# Substitutions in a nanobody against thiosulfate dehydrogenase

Target, the large subunit of bacterial thiosulfate dehydrogenase [quinone]: MKFLAPYEGTIFGVMRILIGLLFMQHGLQKVFGLFGGMPPEAPIFVKWVAGLIELVGGAMVAAGFMTRIAAFLCSGLMAAAYFMAHFGEGFFPIENGGELSILYCWIFLLIAAHGAGKFSVDGDGA

Starting nanobody, numbered sequentially along the chain: QVQLQESGGGLVQAGGSLRLSCAASGGDFTILTMAWFRQAPGKAREFAAGIRWYSGSTDYEDSVKGRFTISRDNAKNTMYLQMNSLKPEDTAVYYCAAKGYDPRYALDIFAIFAYWGKGTQVTVSS

Structure prediction before any mutation:
């Protein structure tokens, strides 16, 4: 299956953009009340601190601007989300609803380690 | 959309028993946790009992331990609250609430009961 190897850089760049945009949706939800917004009982910290990280951090990752730092911060938020909101619901992620936070955590960590890649403000190789 | 429907409330004498039911229907989401909250007149809504849906692990507020028993029937998507040795201070509106897999809230650092029933009145007379 080597026919994809020449496209690794393009696939990474497109993946980073899409992952950042997907993450931004949660920031838009929290900060601007899109997609039904947050329940009234959601803590102010969740709405503004997490929402701004998701909105600004997601946009930065999507654009490839200060990518490593933004991705590392987003990764940390997803680790916090898993252990604070999901781990106590059960040990196995399939049962505790935390699989998505785990996936985002590791995808962002990979982006932070790899760098911005193609189609980025930082430039490939940054 | 998931809908929660409570039943089984009513008037009972102190020392008596009631059994509340909450049926979950609609939507294609997996239930992770269900819980009963209660709100006495003039007070804030408070957690009473909860159950993790597939493991069966239970949690109780201290004032109801030993008197209330939460259970579930996974096949019917129904949660039950057996309330024994009822006291006048148990008088409240009892709300069914659920956490489920929902992409809008899966990345949040606080577990959110996103789905609520309309409540059922429990009145315990002296």
């Amino acid at each position: 299956m080597k026919f994809l190897a020449p496209y690794e850089g393009t696939i990474f760049g497109v993946m980073r953009i899409l992952i950042g945009l997907l993450f931004m949706q949660h920031g838009l939800q929290k900060v601007f009340g899109l997609f039904g917004g947050m329940p009234p009982e959601a803590p102010i910290f969740v709405k503004w601190v997490a929402g701004l990280i998701e909105l600004v951090g997601g946009a930065m990752v999507a654009a490839g601007f200060m990518t490593r730092i933004a991705a590392f911060l987003c990764s940390g938020l997803m680790a916090a989300a898993y252990f604070m909101a999901h781990f106590g619901e059960g040990f196995f992620p399939i049962e505790n609803g935390g699989e998505l936070s785990i996936l985002y955590c590791w995808i962002f960590l990979l982006i932070a380690a790899h760098g911005a890649g193609k189609f980025s403000v930082d430039g490939d190789g940054a | 959309q998931v809908q929660l429907q409570e039943s089984g409330g009513g008037l009972v004498q102190a020392g008596g028993s009631l059994r509340l039911s909450c049926a979950a229907s609609g939507g294609d989401f997996t239930i992770l946790t269900m819980a009963w909250f209660r709100q006495a007149p003039g007070k804030a809504r408070e957690f009473a009992a909860g159950i993790r849906w597939y493991s069966g692990s239970t949690d109780y507020e201290d004032s109801v331990k030993g008197r209330f028993t939460i259970s579930r029937d996974n096949a019917k998507n129904t949660m039950y609250l057996q309330m024994n040795s009822l006291k006048p201070e148990d008088t409240a509106v009892y709300y069914c609430a659920a956490k489920g897999y929902d992409p809008r809230y899966a990345l949040d650092i606080f577990a959110i009961f996103a789905y609520w029933g309309k409540g059922t009145q429990v009145t315990v007379s002296s």

All structures and binding effects described here were computed, and only experiments could confirm them.

## Step 1: Y54Q

The nanobody's Tyr54, in CDR2, only grazed target Glu95. Replacing it with glutamine was predicted to be harmless, and the starting design remained the incumbent. Gln54 was just as peripheral, suggesting that the aromatic ring had contributed little.

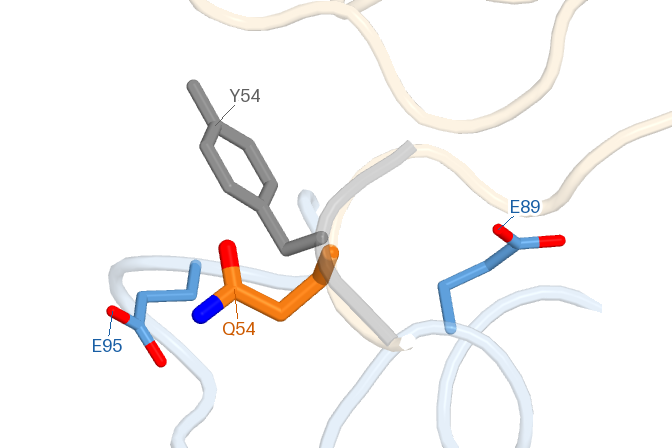
Y54Q near target Glu89 and Glu95, with the old binder overlaid on the new pose (old side chain gray, new orange, target blue). Only one of the repeated predictions is pictured each time, with dashes for its possible hydrogen bonds; some don't hold up in repeat predictions, and the text doesn't count them.

## Step 2: R104T/L107Y

In CDR3, Arg104 made only glancing contacts, while Leu107 nestled among target Phe23, His26, Met78, Leu100, Ser101 and Tyr104. The calculation disfavored the pair. The variant could not be placed reliably. Tyrosine may have been too large and polar for leucine's mostly hydrophobic pocket, although neither substitution was tested alone.

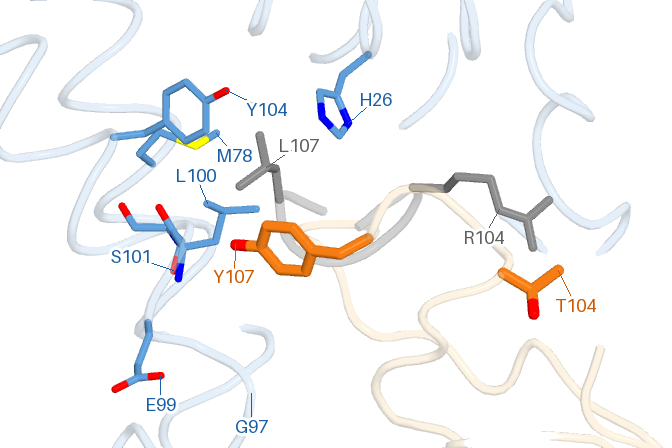
R104T/L107Y overlaid on the earlier pose, with target His26, Met78, Leu100, Ser101 and Tyr104.

## Step 3: I112L

Ile112 of CDR3 rested against target Pro39. With leucine there, predicted binding was essentially unchanged, and isoleucine stayed. Leu112 touched target Pro39 and Ala42, so this surface appeared to accept either isomer.

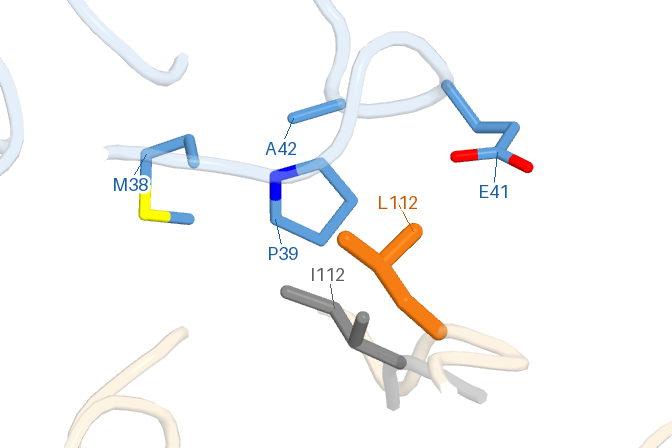
I112L beside target Met38, Pro39, Glu41 and Ala42.

## Step 4: T33S/R52L

Thr33 in CDR1 hydrogen-bonded to target Glu89. Arg52 in CDR2 lay against that glutamate and bonded to the target backbone at Gly88 and Glu89. The predicted effect was positive, and the variant became the incumbent.

Ser33 kept its hydrogen bond, whereas Leu52 kept only the packing. In CDR3, Arg104 and Tyr105 gained hydrogen bonds to target His26 and Gly37, respectively, and Ala111 met target Ala85. Smaller side chains may have let that loop settle differently, but the credit belonged to the pair.

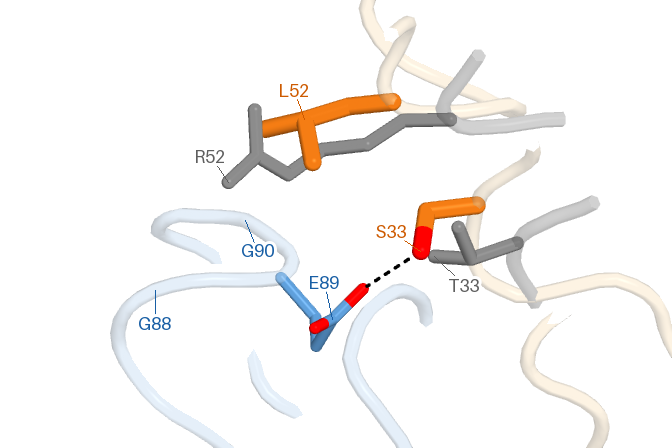
T33S/R52L with target Gly88, Glu89 and Gly90.

## Step 5: F110G

The ring of Phe110, in CDR3, leaned on target Pro43. Its removal was predicted to be very harmful. Gly110 merely brushed target Ala85, and the neighboring binder residue, Ile109, lost target Val46 and Ala80. Glycine probably both removed hydrophobic surface and loosened the loop.

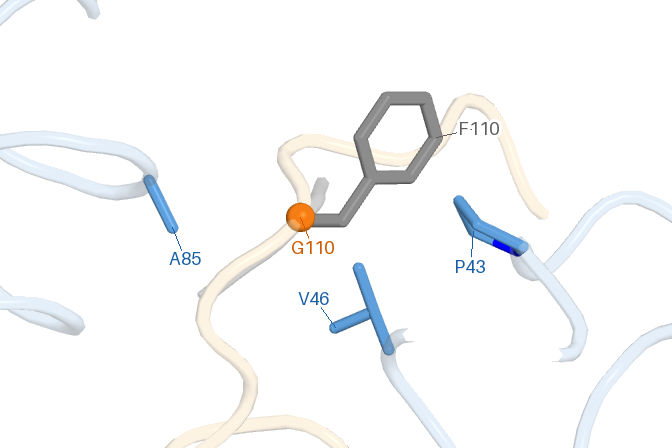
F110G with target Pro43, Val46 and Ala85.

## Step 6: L32R/I112K

Leu32 in CDR1 touched target Asn96, and Ile112 in CDR3 touched target Pro39 and Glu41. With both made positively charged, predicted binding was weaker.

Arg32 formed a salt bridge with target Glu89 and a hydrogen bond to the target's Asn96 backbone, while Lys112 paired with target Glu41. However, binder Ser33 lost its bond to Glu89, and Lys112 no longer covered Pro39. The new ion pairs may not have repaid these losses and the cost of stripping water from charges.

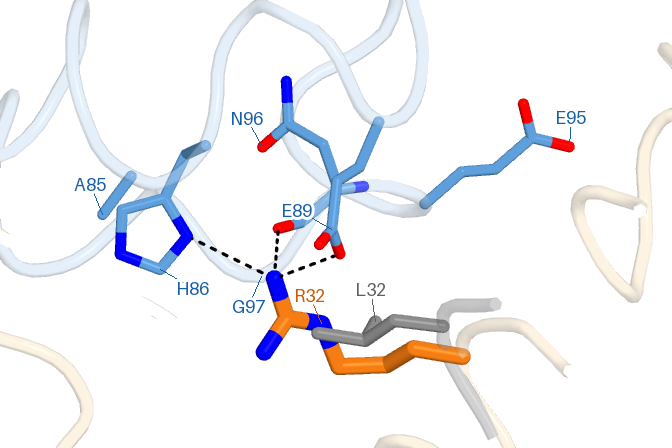
L32R near target Glu89, Glu95, Asn96 and Gly97.

## Step 7: L52T/I109V

The binder's Leu52 lay against target Glu89, and its Ile109 occupied a hydrophobic patch of target Val46, Ala80, Ala81 and Met84. The predicted effect was neutral, so the incumbent stood. Both smaller residues kept those partners, which probably explained the tolerance.

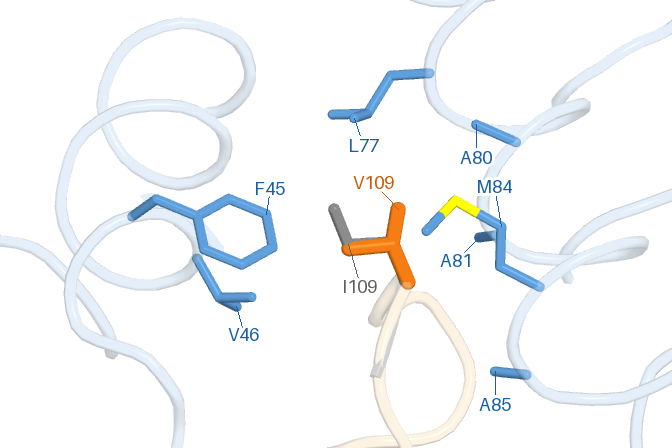
I109V among target Val46, Ala80, Ala81 and Met84.

## Step 8: Y105Q

Tyr105 in CDR3 covered target Met38 and Pro39 and hydrogen-bonded to the backbone of target Gly37. Glutamine was favored by the calculation and was carried forward with T33S/R52L. Gln105 retained only the Pro39 contact, so the contacts did not explain the gain.

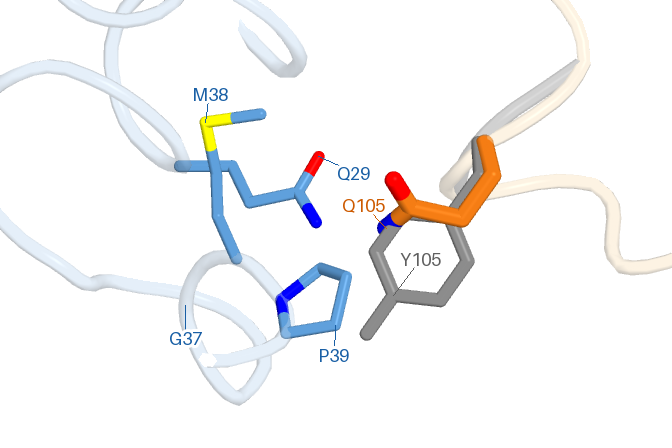
Y105Q beside target Gln29, Gly37, Met38 and Pro39.

## Step 9: K99R/I109V

Lys99 in CDR3 formed a salt bridge with target Glu89, while binder Ile109 sat in its hydrophobic patch. Predicted binding was much weaker for this pair.

Arg99 kept the bridge and added a hydrogen bond to the backbone of target Ala85. Val109, unlike in step 7, left target Ala80 and Met84 and touched Leu77. Two changes within one loop may have altered how it sat on the target.

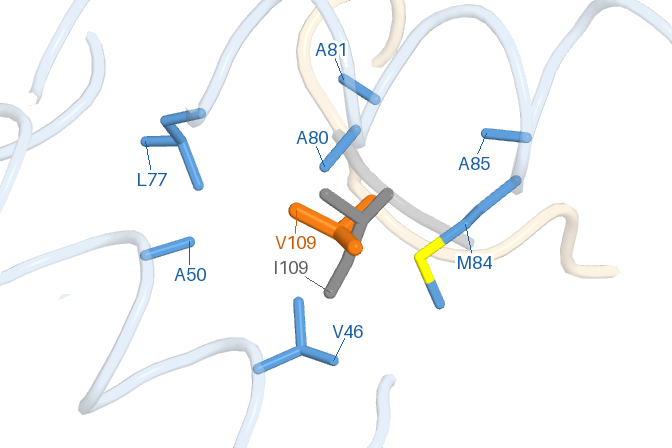
I109V with target Val46, Leu77, Ala80, Ala81 and Met84.

## Step 10: P103T

Pro103 of CDR3 scarcely reached target His26. Threonine was strongly disfavored by the calculation. It made the same marginal contact, but binder Gln105 came away from target Pro39. Because proline restricts the backbone, its likely role was to shape the loop for other residues.

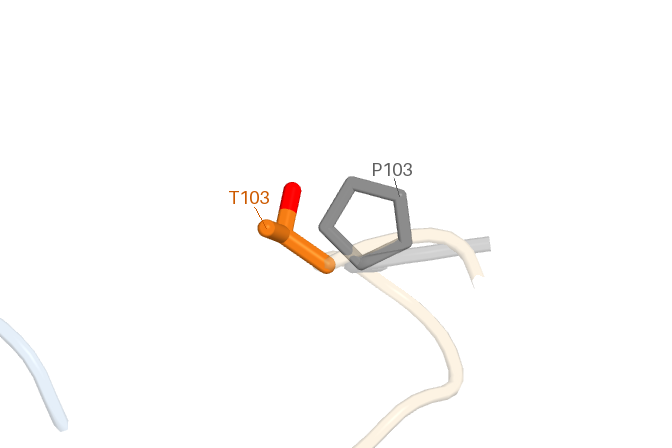
P103T, with no target residue close enough to be drawn.

## Step 11: I109V

Binder Ile109, against target Val46, Ala80, Ala81 and Met84, was now shortened on its own. The substitution was predicted to be harmless, though it was not adopted. Valine preserved the same contacts. The loss in step 9 therefore seemed to require K99R, either itself or in combination.

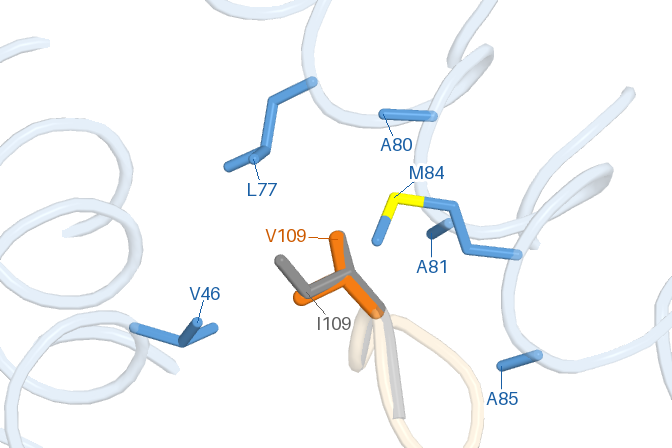
I109V facing target Val46, Ala80, Ala81 and Met84.

## Step 12: P103N

Binder Pro103, at the fringe of target His26, was changed to asparagine. The predicted effect was negative. Asn103 only skimmed target His26 and Leu100, and binder Gln105 again lost target Pro39. That shared loss with two different replacements supported a structural role for proline.

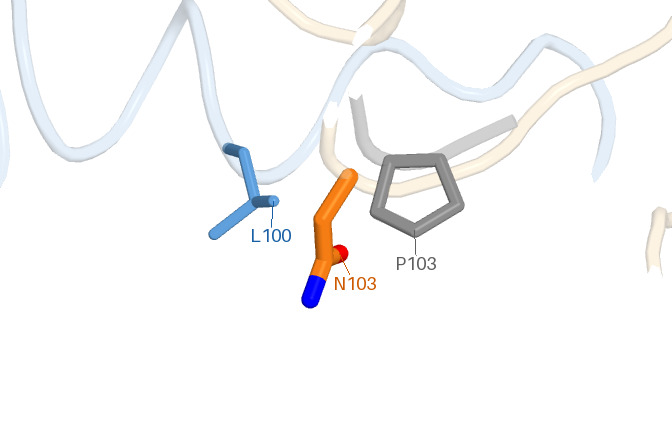
P103N near target Leu100.

## Step 13: L52T/I112F

In the incumbent, Leu52 touched target Glu89, and Ile112 touched target Pro39 and Glu41. The double substitution was predicted to be very harmful.

Thr52 stayed on Glu89, and Phe112 met target Met38, Pro39 and Ala42. The nanobody shifted, however, separating its Gln105 from target Pro39 and its Leu107 from target Ser101. The bulky ring was the likelier cause, since Thr52 had been tolerated in step 7.

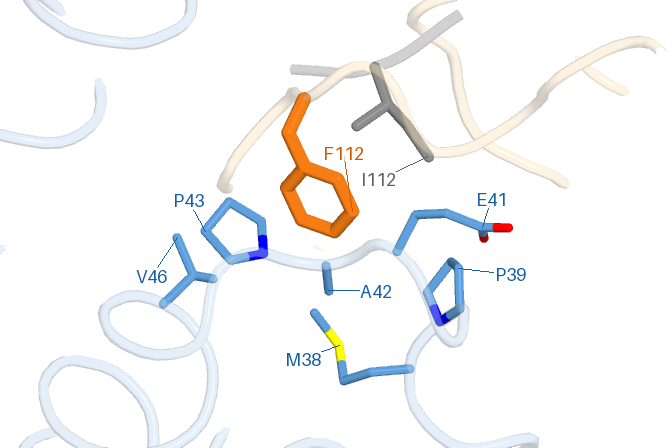
I112F with target Met38, Pro39, Glu41 and Ala42.

## Step 14: I112F

Phenylalanine alone now replaced binder Ile112, beside target Pro39 and Glu41. Predicted binding was again much weaker. No dependable pose emerged, but this substitution was enough to cause a large loss. Given leucine's tolerance in step 3, the site probably suited a medium aliphatic side chain and lacked room for a ring.

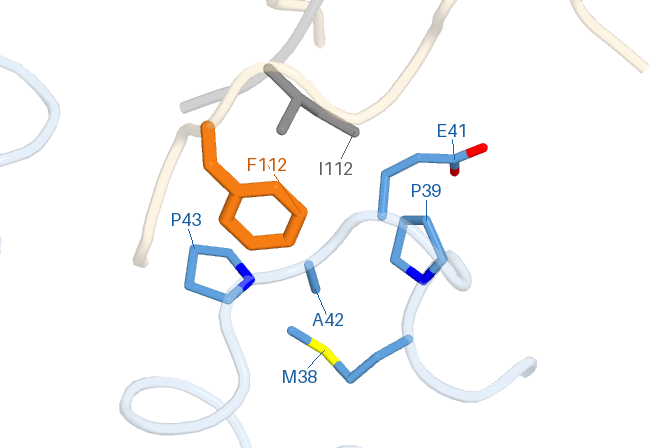
I112F near target Met38, Pro39, Glu41, Ala42 and Pro43.

## Step 15: L52T/K99R

Both binder residues contacted target Glu89, Leu52 by packing and Lys99 through a salt bridge. Predicted binding was stronger, and this variant became the incumbent.

Thr52 maintained the packing. Arg99 kept the bridge, lay along Glu89 and hydrogen-bonded to the backbone of target Ala85, as its broad guanidinium group can serve several acceptors. Yet it had made the same contacts in step 9, so they could not be the whole explanation. Arginine's value apparently depended on the accompanying residues, perhaps because Thr52 left it more room.

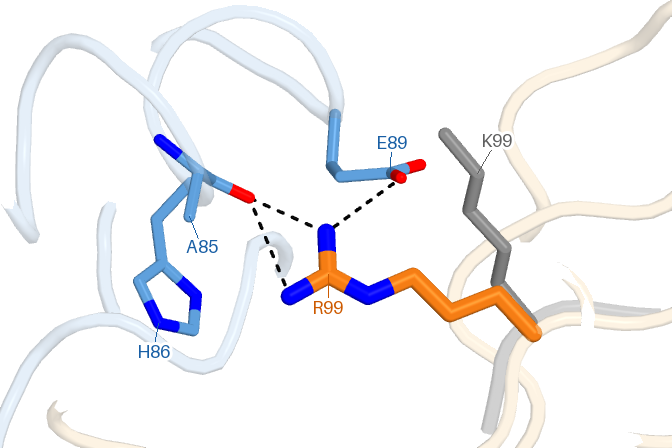
K99R with target Ala85, His86 and Glu89.

## Step 16: T52R/R99K

This step restored two starting residues in place of Thr52, which touched target Glu89, and Arg99, which engaged target Glu89 and Ala85. The calculation disfavored the reversal. Arg52 regained a bond to the backbone of target Gly88, while Lys99 kept only the salt bridge. Arginine seemed more useful at binder position 99 than at 52, although the two effects were not separated.

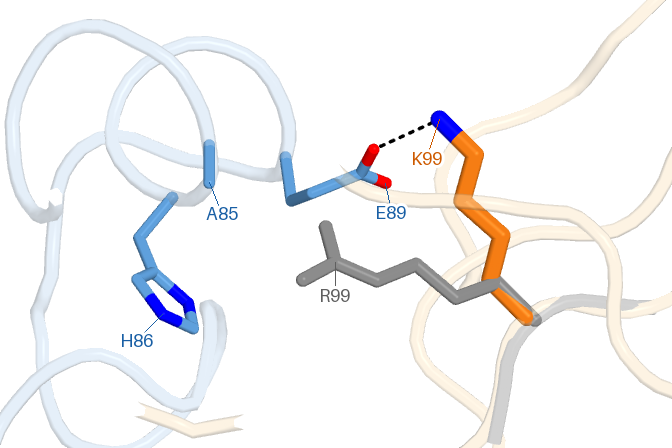
R99K beside target Ala85, His86 and Glu89.

## Step 17: T52R/L107G

Binder Thr52 rested on target Glu89, and binder Leu107 filled the pocket around target Phe23, Met78 and Leu100. The predicted effect was strongly negative.

Arg52 bonded to the backbone of target Gly88, but Gly107 only grazed target His26 and Gln29. The pose moved, and the binder's Ser33, Arg104 and Gln105 lost contacts. Emptying the pocket probably removed an anchor, though T52R may have contributed.

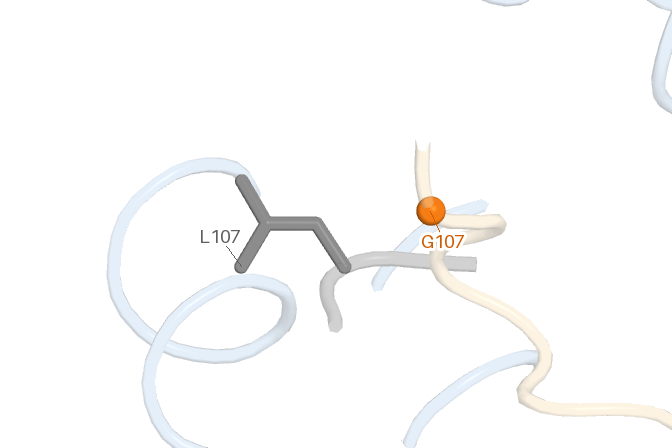
L107G with the old binder overlaid on the new pose and no target residue near enough to be drawn.

## Step 18: T52R/D108S

Thr52, on target Glu89, was changed along with Asp108 of CDR3, which paired with target Lys30 while lying near the like-charged target Glu54. The combination was strongly disfavored by the calculation.

Arg52 again reached target Gly88. Ser108 lost the salt bridge and made only faint contacts, while binder Phe110 left target Met38 and Ala42. The attraction to Lys30 may have outweighed any repulsion from Glu54, but D108S was not tested alone.

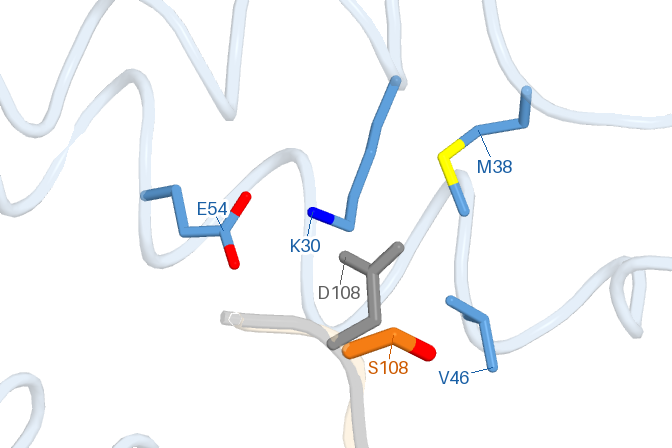
D108S with target Lys30, Met38, Val46 and Glu54.

## The final design

The best design came from step 15 and carried T33S/R52T/K99R/Y105Q relative to the start. Its predicted binding was much stronger than the starting nanobody's, with moderate confidence in the modelled interface.

Final sequence: QVQLQESGGGLVQAGGSLRLSCAASGGDFTILSMAWFRQAPGKAREFAAGITWYSGSTDYEDSVKGRFTISRDNAKNTMYLQMNSLKPEDTAVYYCAARGYDPRQALDIFAIFAYWGKGTQVTVSS

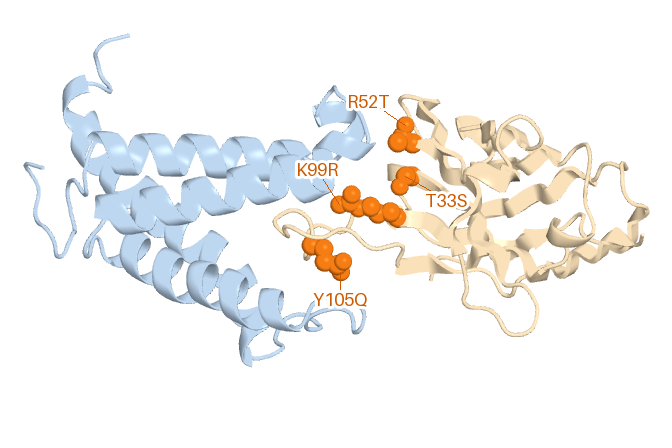
The final complex, with the target pale blue, the binder pale orange and side chains that differ from the start as orange spheres.

## What this target wants from a binder

The predictions favored a hydrophobic CDR3 core. Binder Leu107 filled the pocket around target Phe23, Met78 and Leu100, and binder Phe110 covered the target loop from Met38 to Pro43. Binder position 109 accepted isoleucine or valine against target Val46, Ala80, Ala81 and Met84, except when valine came with K99R. Position 112 accepted isoleucine or leucine beside target Pro39.

Around this core, the calculation preferred the binder's Pro103, probably for loop shape, glutamine over tyrosine at 105, and designs that kept Asp108 opposite target Lys30. Target Glu89 was best served by binder Ser33, Thr52 and Arg99 together, two small polar residues and a positive charge.

The predictions argued against glycine at binder positions 107 or 110, aromatic bulk at 112 and possibly 107, and paired positive charges at 32 and 112. Extra contacts alone were a poor guide, and a substitution favored with one partner could be disfavored with another.